# Fitting a nanobody to the loops of a glutathione peroxidase

The target was a glutathione peroxidase from asterids, and the site posed a mixed chemical problem. Built mostly from loops, it placed aromatic and aliphatic side chains among lysines, polar residues and exposed backbone. A binder had to cover the greasy parts without depriving the polar ones of hydrogen-bond partners.

Target sequence: MGATSSVSEKSVHEFTVKDCKNKDVDLSIYKGKVLLIVNVASKCGFTNANYTELTELYNRLKGQDFEILAFPCNQFLHQEPGTSEDTQNFVCERFRAEYPVFQKVRVNGQTAAPLYKFLKANSKSPYFGHSIKWNFTKFLVNKNGEVIQRYGTTTLPLAIEEDIKKALED

Starting nanobody (VHH): EVQLVESGGGLVQPGGSLRLSCAASDYTLSGSDAGWYRQAPGKGREFVAAITSYGITSYADSVKGRFTISRDNSKNTVYLQMNSLRAEDTAVYYCAAAIMLKGPEMYWGQGTQVTVSS

Here is the predicted structure of the unmutated complex.
Amino acid sequence: MGATSSVSEKSVHEFTVKDCKNKDVDLSIYKGKVLLIVNVASKCGFTNANYTELTELYNRLKGQDFEILAFPCNQFLHQEPGTSEDTQNFVCERFRAEYPVFQKVRVNGQTAAPLYKFLKANSKSPYFGHSIKWNFTKFLVNKNGEVIQRYGTTTLPLAIEEDIKKALED
Amino acid sequence: EVQLVESGGGLVQPGGSLRLSCAASDYTLSGSDAGWYRQAPGKGREFVAAITSYGITSYADSVKGRFTISRDNSKNTVYLQMNSLRAEDTAVYYCAAAIMLKGPEMYWGQGTQVTVSS
Repeated sequence: MGATSSVSEKSVHEFTVKDCKNKDVDLSIYKGKVLLIVNVASKCGFTNANYTELTELYNRLKGQDFEILAFPCNQFLHQEPGTSEDTQNFVCERFRAEYPVFQKVRVNGQTAAPLYKFLKANSKSPYFGHSIKWNFTKFLVNKNGEVIQRYGTTTLPLAIEEDIKKALED
Repeated sequence: EVQLVESGGGLVQPGGSLRLSCAASDYTLSGSDAGWYRQAPGKGREFVAAITSYGITSYADSVKGRFTISRDNSKNTVYLQMNSLRAEDTAVYYCAAAIMLKGPEMYWGQGTQVTVSS
């Protein structure tokens, strides 16, 4: 038996976020699910490729204990200027997305959302605690709410599928 | 090493104009989205304007109609023309750009001071 990690007792399940209609969502509802948490933007050069593959990934894993949590973020040159409802409508209509889109958040700086402070502090790749570098940064979270991997903008969602399947088997 | 260097700041009277420049060294900006942010004393850094690699512009509400962002790829430079300046435009202005390394990263210049005062 390996030593228990000296991680603070927090998991993503300890956080409350706002959905696109500004209603509280306690993330404890995702206990037992593997999560892919992604900061998103509608006006990025990486938007089409990432959203296309997020939808395909969701459809491949539909019915399993897996969910995609999308958080609009306007911090990267204001490439997400609309409301979170605009983002939800855009993604649903253009990319047939069925996964939840939450309220727009800040992911870097002193006013970053508490969830994102947690995700960064608990990421190992490439550097622990490093700021979010661009749109479509992904965090893989296991069924216990622990961060197990971070992926940059150019790691497209289908490239993550095998890691998700492994996390689902745990 | 990639560096973004701002210039063109200074002291100007209310109603005056300044043009800020942001030049990149060791990197060609033509494929990069770029923009300007500003930070007033005691406040957080706030968005001012952005321009995509394809020339699409956006502006903060507080500067629309007064500021114009542009780019000249032959000079590897992004500009911010600031007209009708007000005291509340006083800040350090930072150039920002999406620099492609292993993936896109937001890079910042060191900033240039703009002071609008009588």

All structures and effects here came from computation on the interface, and none from experiment. Residues are numbered sequentially along each chain, without an antibody numbering scheme.

In the starting model, the binder's CDR3 lay against target F46, K133 and W134. Binder Y37, F47 and A50 met the loop around target L77, and binder D33 hydrogen-bonded to target Q79. Each trial was compared with the reference, the best design up to that point, beginning with this one.

## Trial 1: G35S and E105Q

Where G35S and E105Q were made, predicted affinity fell sharply. Binder G35 in CDR1 had grazed target L77, and E105 in CDR3 had formed a salt bridge with target K133. The variant could not be placed reliably. Lost charge pairing or crowding by the serine could have been responsible, and neither swap was kept.

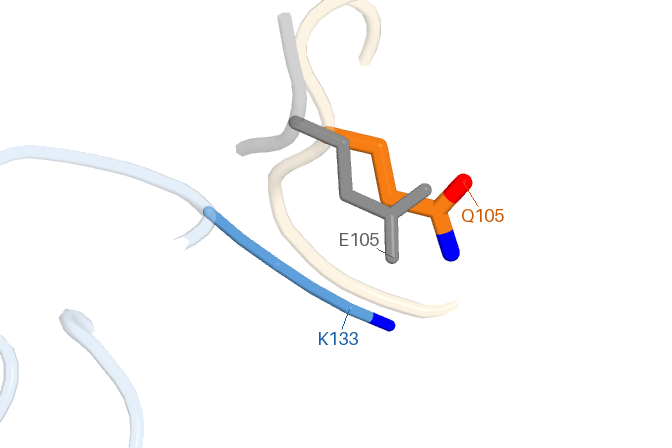
E105Q near target K133, with the variant laid onto the earlier pose, the old side chain gray, the new one orange and the target blue. Only one of the repeated predictions is pictured each time, with dashes for its possible hydrogen bonds; the description keeps to bonds found in a majority of the models.

## Trial 2: S58N and G103E

On the matter of S58N and G103E, modelled binding improved greatly. In CDR2, S58 had lacked a steady partner, whereas N58 lay against target K43 and hydrogen-bonded to the H78 backbone. In CDR3, G103 had only skimmed target T154, while E103 reached G152 and bonded to the T153 backbone. Binder D33 also gained a bond to the target's G45 backbone.

Longer polar side chains seemed to reach unused backbone partners, though the credit could not be divided. The pair became the reference.

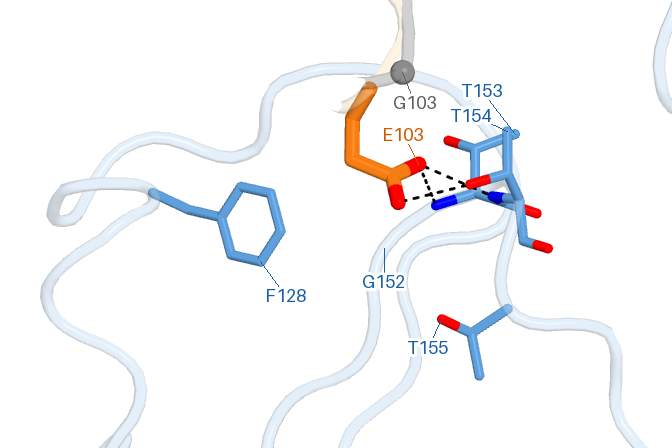
G103E beside target F128 and G152 through T155.

## Trial 3: K102R

With K102R in place, the binder roughly matched the reference in predicted binding. This CDR3 lysine had rested against target Y127, while the arginine merely brushed T154. The charge was conserved, and the lost ring contact apparently mattered little. The reference stood.

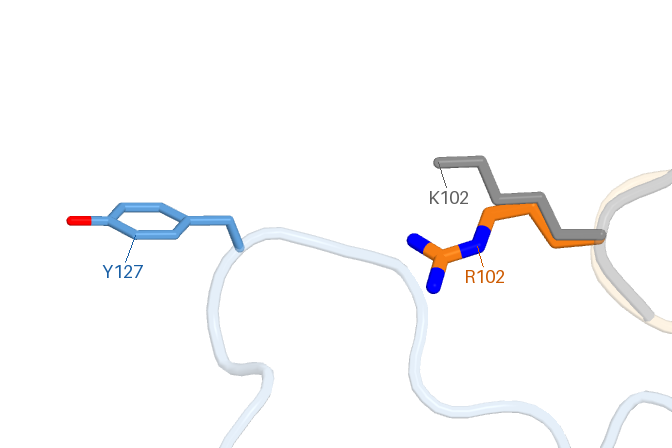
K102R with target Y127.

## Trial 4: T52N

In silico, T52N raised affinity for the target. In CDR2, T52 had touched target C44. Asparagine kept that contact, extended to G45 and hydrogen-bonded to the K43 backbone. Binder I56 also settled against K43, although M106 left target F76. The amide probably suited this loop because it reached backbone that the shorter threonine could not. The swap was carried forward.

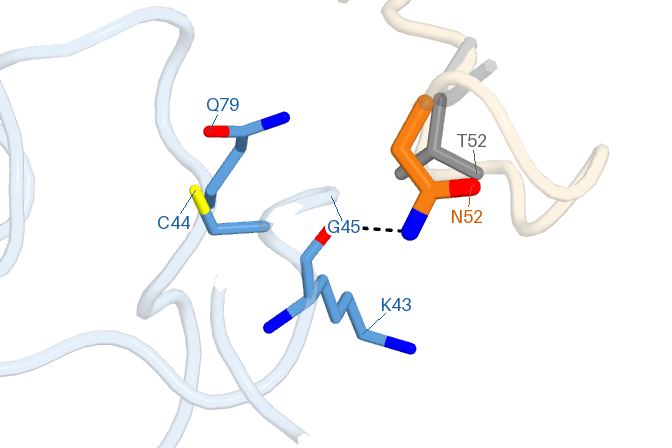
T52N beside target K43, C44, G45 and Q79.

## Trial 5: A50V and E103S

Taken together, A50V and E103S appeared to disfavor binding strongly in the model. Valine in CDR2 touched target L77, as alanine had. E103 had by now been hydrogen-bonding to target T153 and T154, but serine lost those bonds and only grazed K133. Binder I56 and N58 also came away from target K43. Serine was plausibly too short, although the bulkier valine may have contributed. Both were dropped.

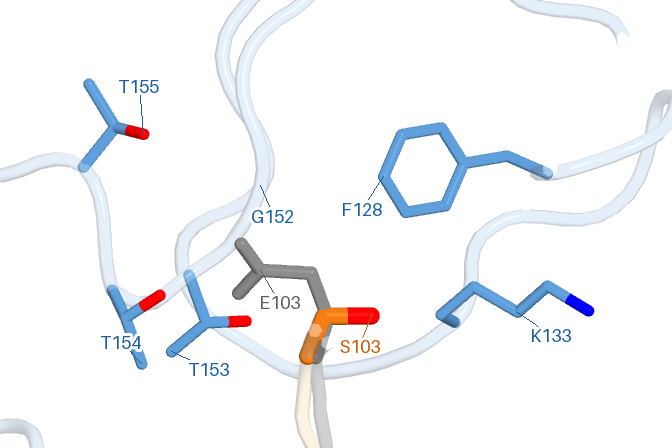
E103S with target K133 and G152 through T155.

## Trial 6: D33E

Where D33E was made, computed affinity slipped. The CDR1 glutamate kept aspartate's hydrogen bonds to target Q79 and the G45 backbone, and added contact with W134. Elsewhere, binder M106 regained target F76 and I56 lost K43. These contacts did not clearly explain the decline, though the longer chain may have fitted less comfortably. Aspartate stayed.

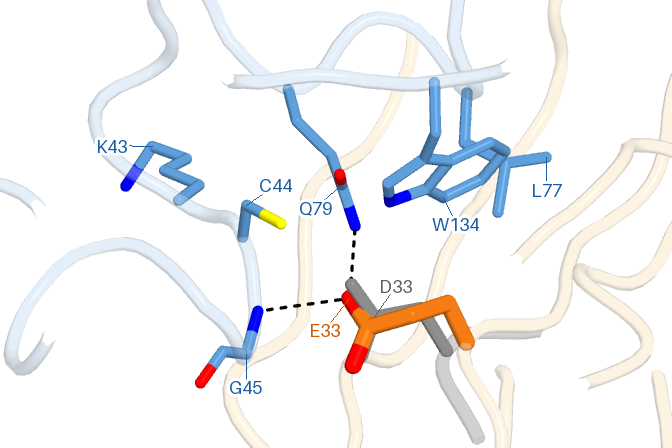
D33E among target G45, L77, Q79 and W134.

## Trial 7: A50L and I56A

On the matter of A50L and I56A, predicted binding suffered badly. Leucine found no partner beyond target L77, and alanine gave up isoleucine's contact with K43. Binder D33 and N52 lost their bonds to the target backbone, and F47 left L77. Extra bulk at 50 may have displaced these neighbors, but the trimming at 56 could also have been to blame. Neither was retained.

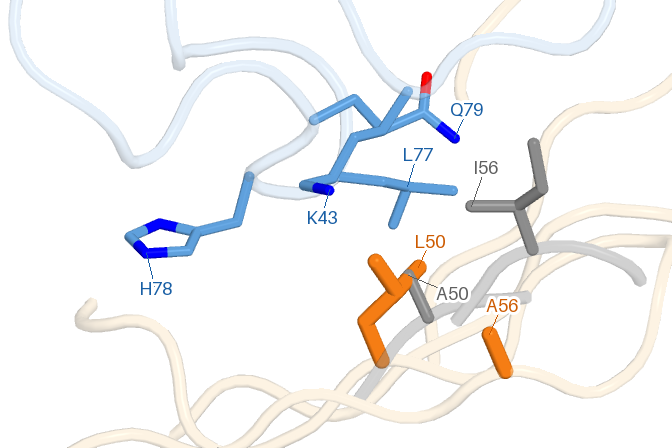
A50L and I56A with target K43, L77, H78 and Q79.

## Trial 8: Y54Q, I56V, M100I and K102R

With Y54Q, I56V, M100I and K102R in place, the binder outperformed the reference in the model. In CDR2, Q54 hydrogen-bonded to the backbone of target G45, where tyrosine had simply made contact, and V56 still covered K43. In CDR3, I100 kept methionine's contact with target F46 but gave up T154. R102 now lay along target Y127 and hydrogen-bonded to it, while binder P104 lost F46.

The new hydrogen bonds were a reasonable explanation, but no swap could be singled out, and K102R alone had been neutral earlier. All four entered the reference.

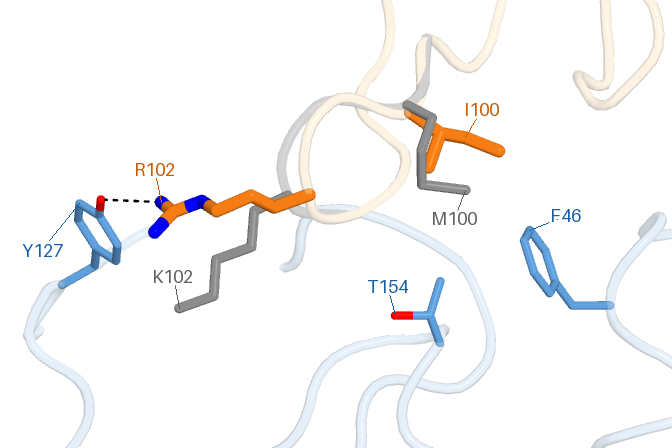
M100I and K102R near target F46, Y127 and T154.

## Trial 9: D33K, R102V, E103R and P104L

In silico, D33K, R102V, E103R and P104L lowered affinity steeply. No dependable complex emerged. The swaps reversed the charge of two hydrogen-bonding acids, removed the arginine at target Y127, and replaced the rigid proline beside W134 and T153. Any of these might have unseated the binder, and the set was discarded.

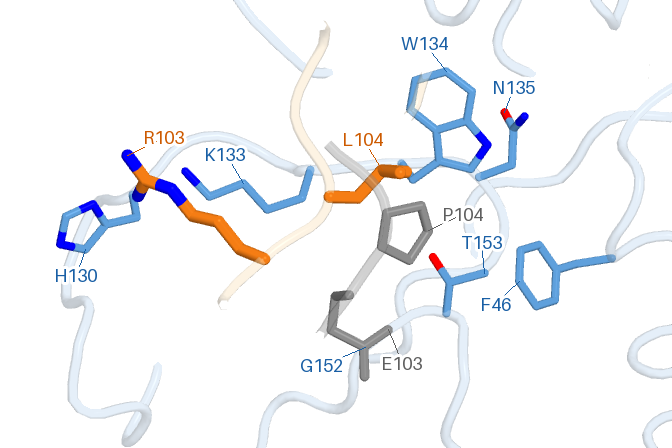
E103R and P104L, laid onto the earlier pose, near target K133, W134, G152 and T153.

## Trial 10: D33L

Taken on its own, D33L appeared to be highly unfavorable for predicted binding. Leucine touched target L77, Q79 and W134 but could not replace aspartate's hydrogen bonds to G45 and Q79. Binder N52 also lost its hold on target K43 through G45. Together with D33E, this suggested that the position needed a side chain both short and polar. The reference was unchanged.

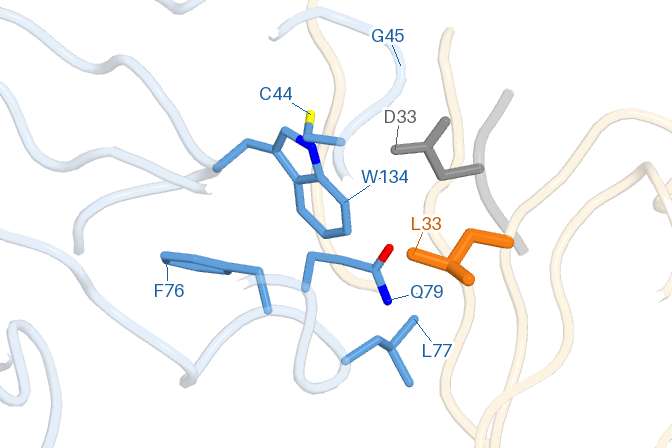
D33L among target G45, L77, Q79 and W134.

## Trial 11: T57Y

Where T57Y was made, expected affinity was essentially preserved. Threonine and tyrosine alike made only glancing contact with target K43, so this CDR2 side chain probably lay outside the working interface. The swap was not adopted.

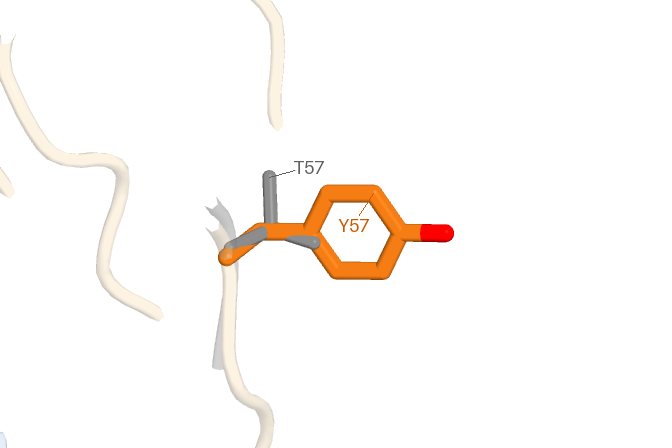
T57Y, with no target residue close enough to be drawn.

## Trial 12: N52T, Q54Y, N58S and E103T

On the matter of N52T, Q54Y, N58S and E103T, computed binding suffered heavily. The CDR2 swaps restored starting residues and erased the bonds to the backbone of target K43, G45 and H78. T103 still bonded to the T153 backbone but lost G152 and T154. A new bond from binder R102's backbone to T154 evidently did not compensate. The thinned polar network was the likely cause, and the reference held.

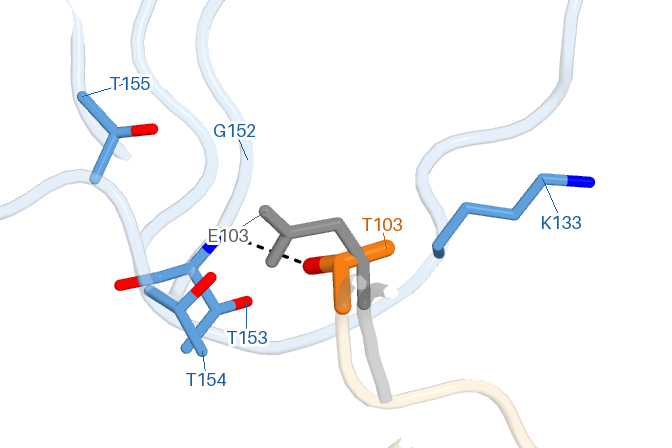
E103T with target K133 and G152 through T155.

## Trial 13: N52L and I100V

With N52L and I100V in place, the binder fell far short of the reference in predicted binding. Leucine, similar in size to asparagine but lacking its amide, left target K43 through G45 and touched Q79 instead. Binder D33 and Q54 lost their bonds to G45, and the shorter V100 no longer reached target F46. Both polar and hydrophobic losses may have counted, and neither swap was kept.

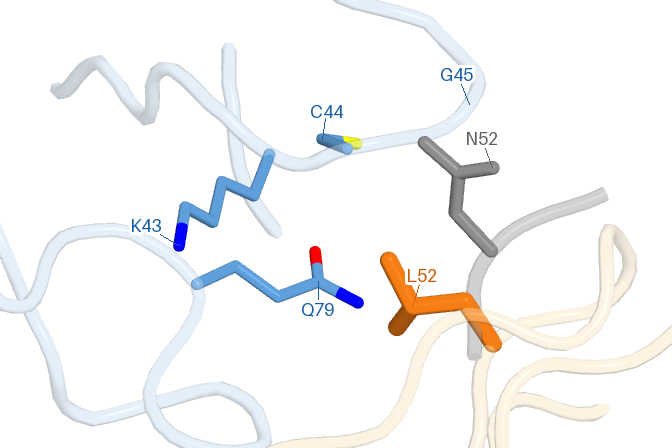
N52L beside target K43, C44, G45 and Q79.

## Trial 14: G35V and M106F

In silico, G35V and M106F reduced affinity severely. The model gave no trustworthy arrangement. Binder G35 had lain close to target L77, and the flexible M106 of CDR3 had contacted both L77 and W134. A branched valine or a rigid ring may have overfilled that space. The pair was set aside.

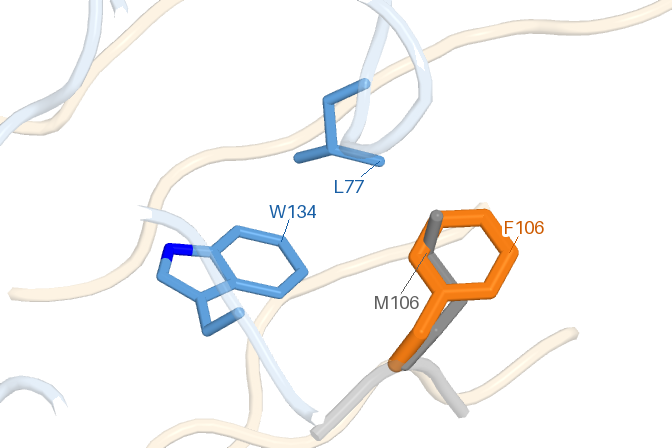
M106F with target L77 and W134.

## Trial 15: A50L, N52R, Q54E and P104G

Taken as a group, A50L, N52R, Q54E and P104G appeared very damaging to modelled binding. The binder's position became uncertain. The swaps added bulk at target L77, replaced neutral amides with charges beside K43 through G45, and removed the proline facing W134. Their effects could not be separated, and none was carried forward.

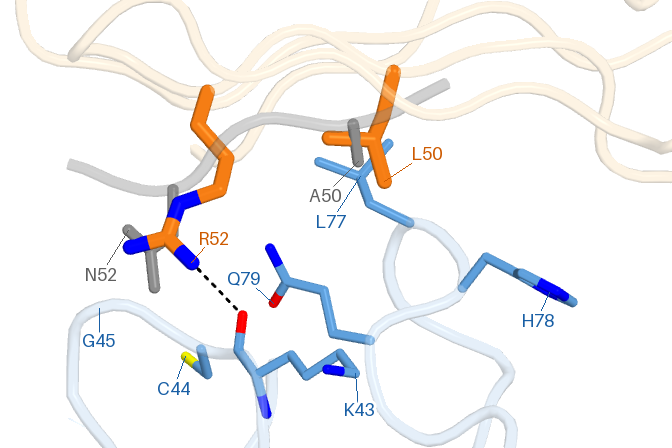
N52R and A50L near target K43 through G45 and L77 through Q79.

## Trial 16: D33N and E103K

Where D33N and E103K were made, predicted affinity dropped steeply. No convincing complex was obtained. Asparagine kept the size of D33 but not its charge, while lysine could not accept hydrogen bonds as E103 presumably had at target T153 and T154. Either change might have sufficed, and the reference remained.

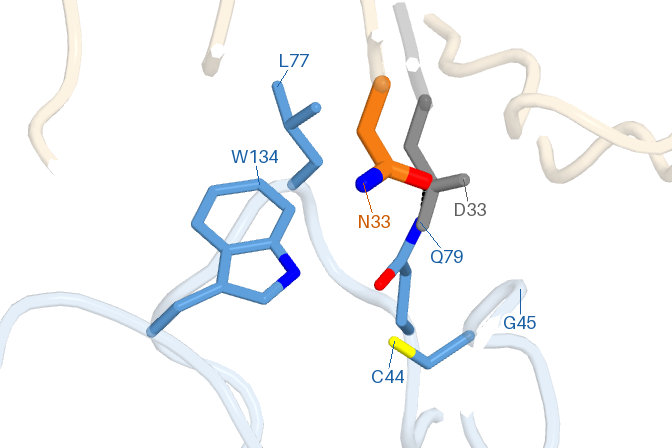
D33N among target C44, G45, L77, Q79 and W134.

## What this target wants from a binder

The best design was that of trial 8, carrying T52N, Y54Q, I56V, S58N, M100I, K102R and G103E. Its interface was modelled with confidence, and its predicted binding far exceeded that of the start.

Final sequence: EVQLVESGGGLVQPGGSLRLSCAASDYTLSGSDAGWYRQAPGKGREFVAAINSQGVTNYADSVKGRFTISRDNSKNTVYLQMNSLRAEDTAVYYCAAAIILREPEMYWGQGTQVTVSS

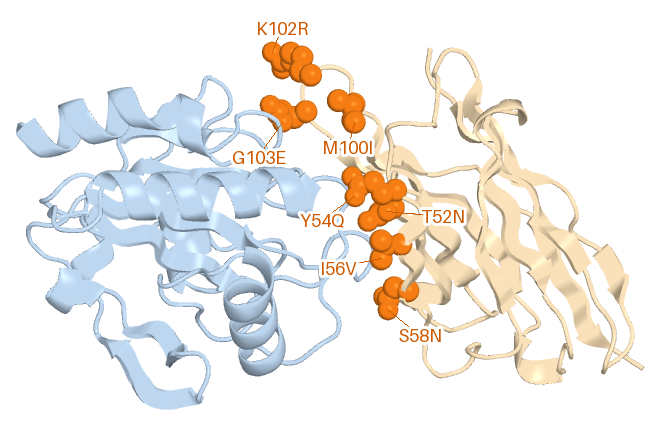
The whole final complex, with the target pale blue, the binder pale orange and side chains that differ from the start as orange spheres.

The predictions favored polar side chains matched to the target's exposed backbone. Single swaps supported a short acid at binder 33, facing target G45 and Q79, and asparagine at 52, facing K43. Grouped swaps pointed to amides at 54 and 58 for target G45 and H78, and to glutamate at 103 for T153 and T154. Binder E105 paired with target K133 and R102 with Y127, although lysine had served about as well at 102.

The favored hydrophobic contacts came from binder Y37, F47, A50 and M106 around target L77, from A98, P104 and M106 at W134, from I100 at F46, and from V56 at K43. Position 57 tolerated an aromatic ring without benefit.

The predictions argued against lengthening D33 or making it hydrophobic. Less certainly, since these swaps came in groups, they argued against enlarging G35 or A50, removing the amide at 52, and shortening E103 or reversing its charge.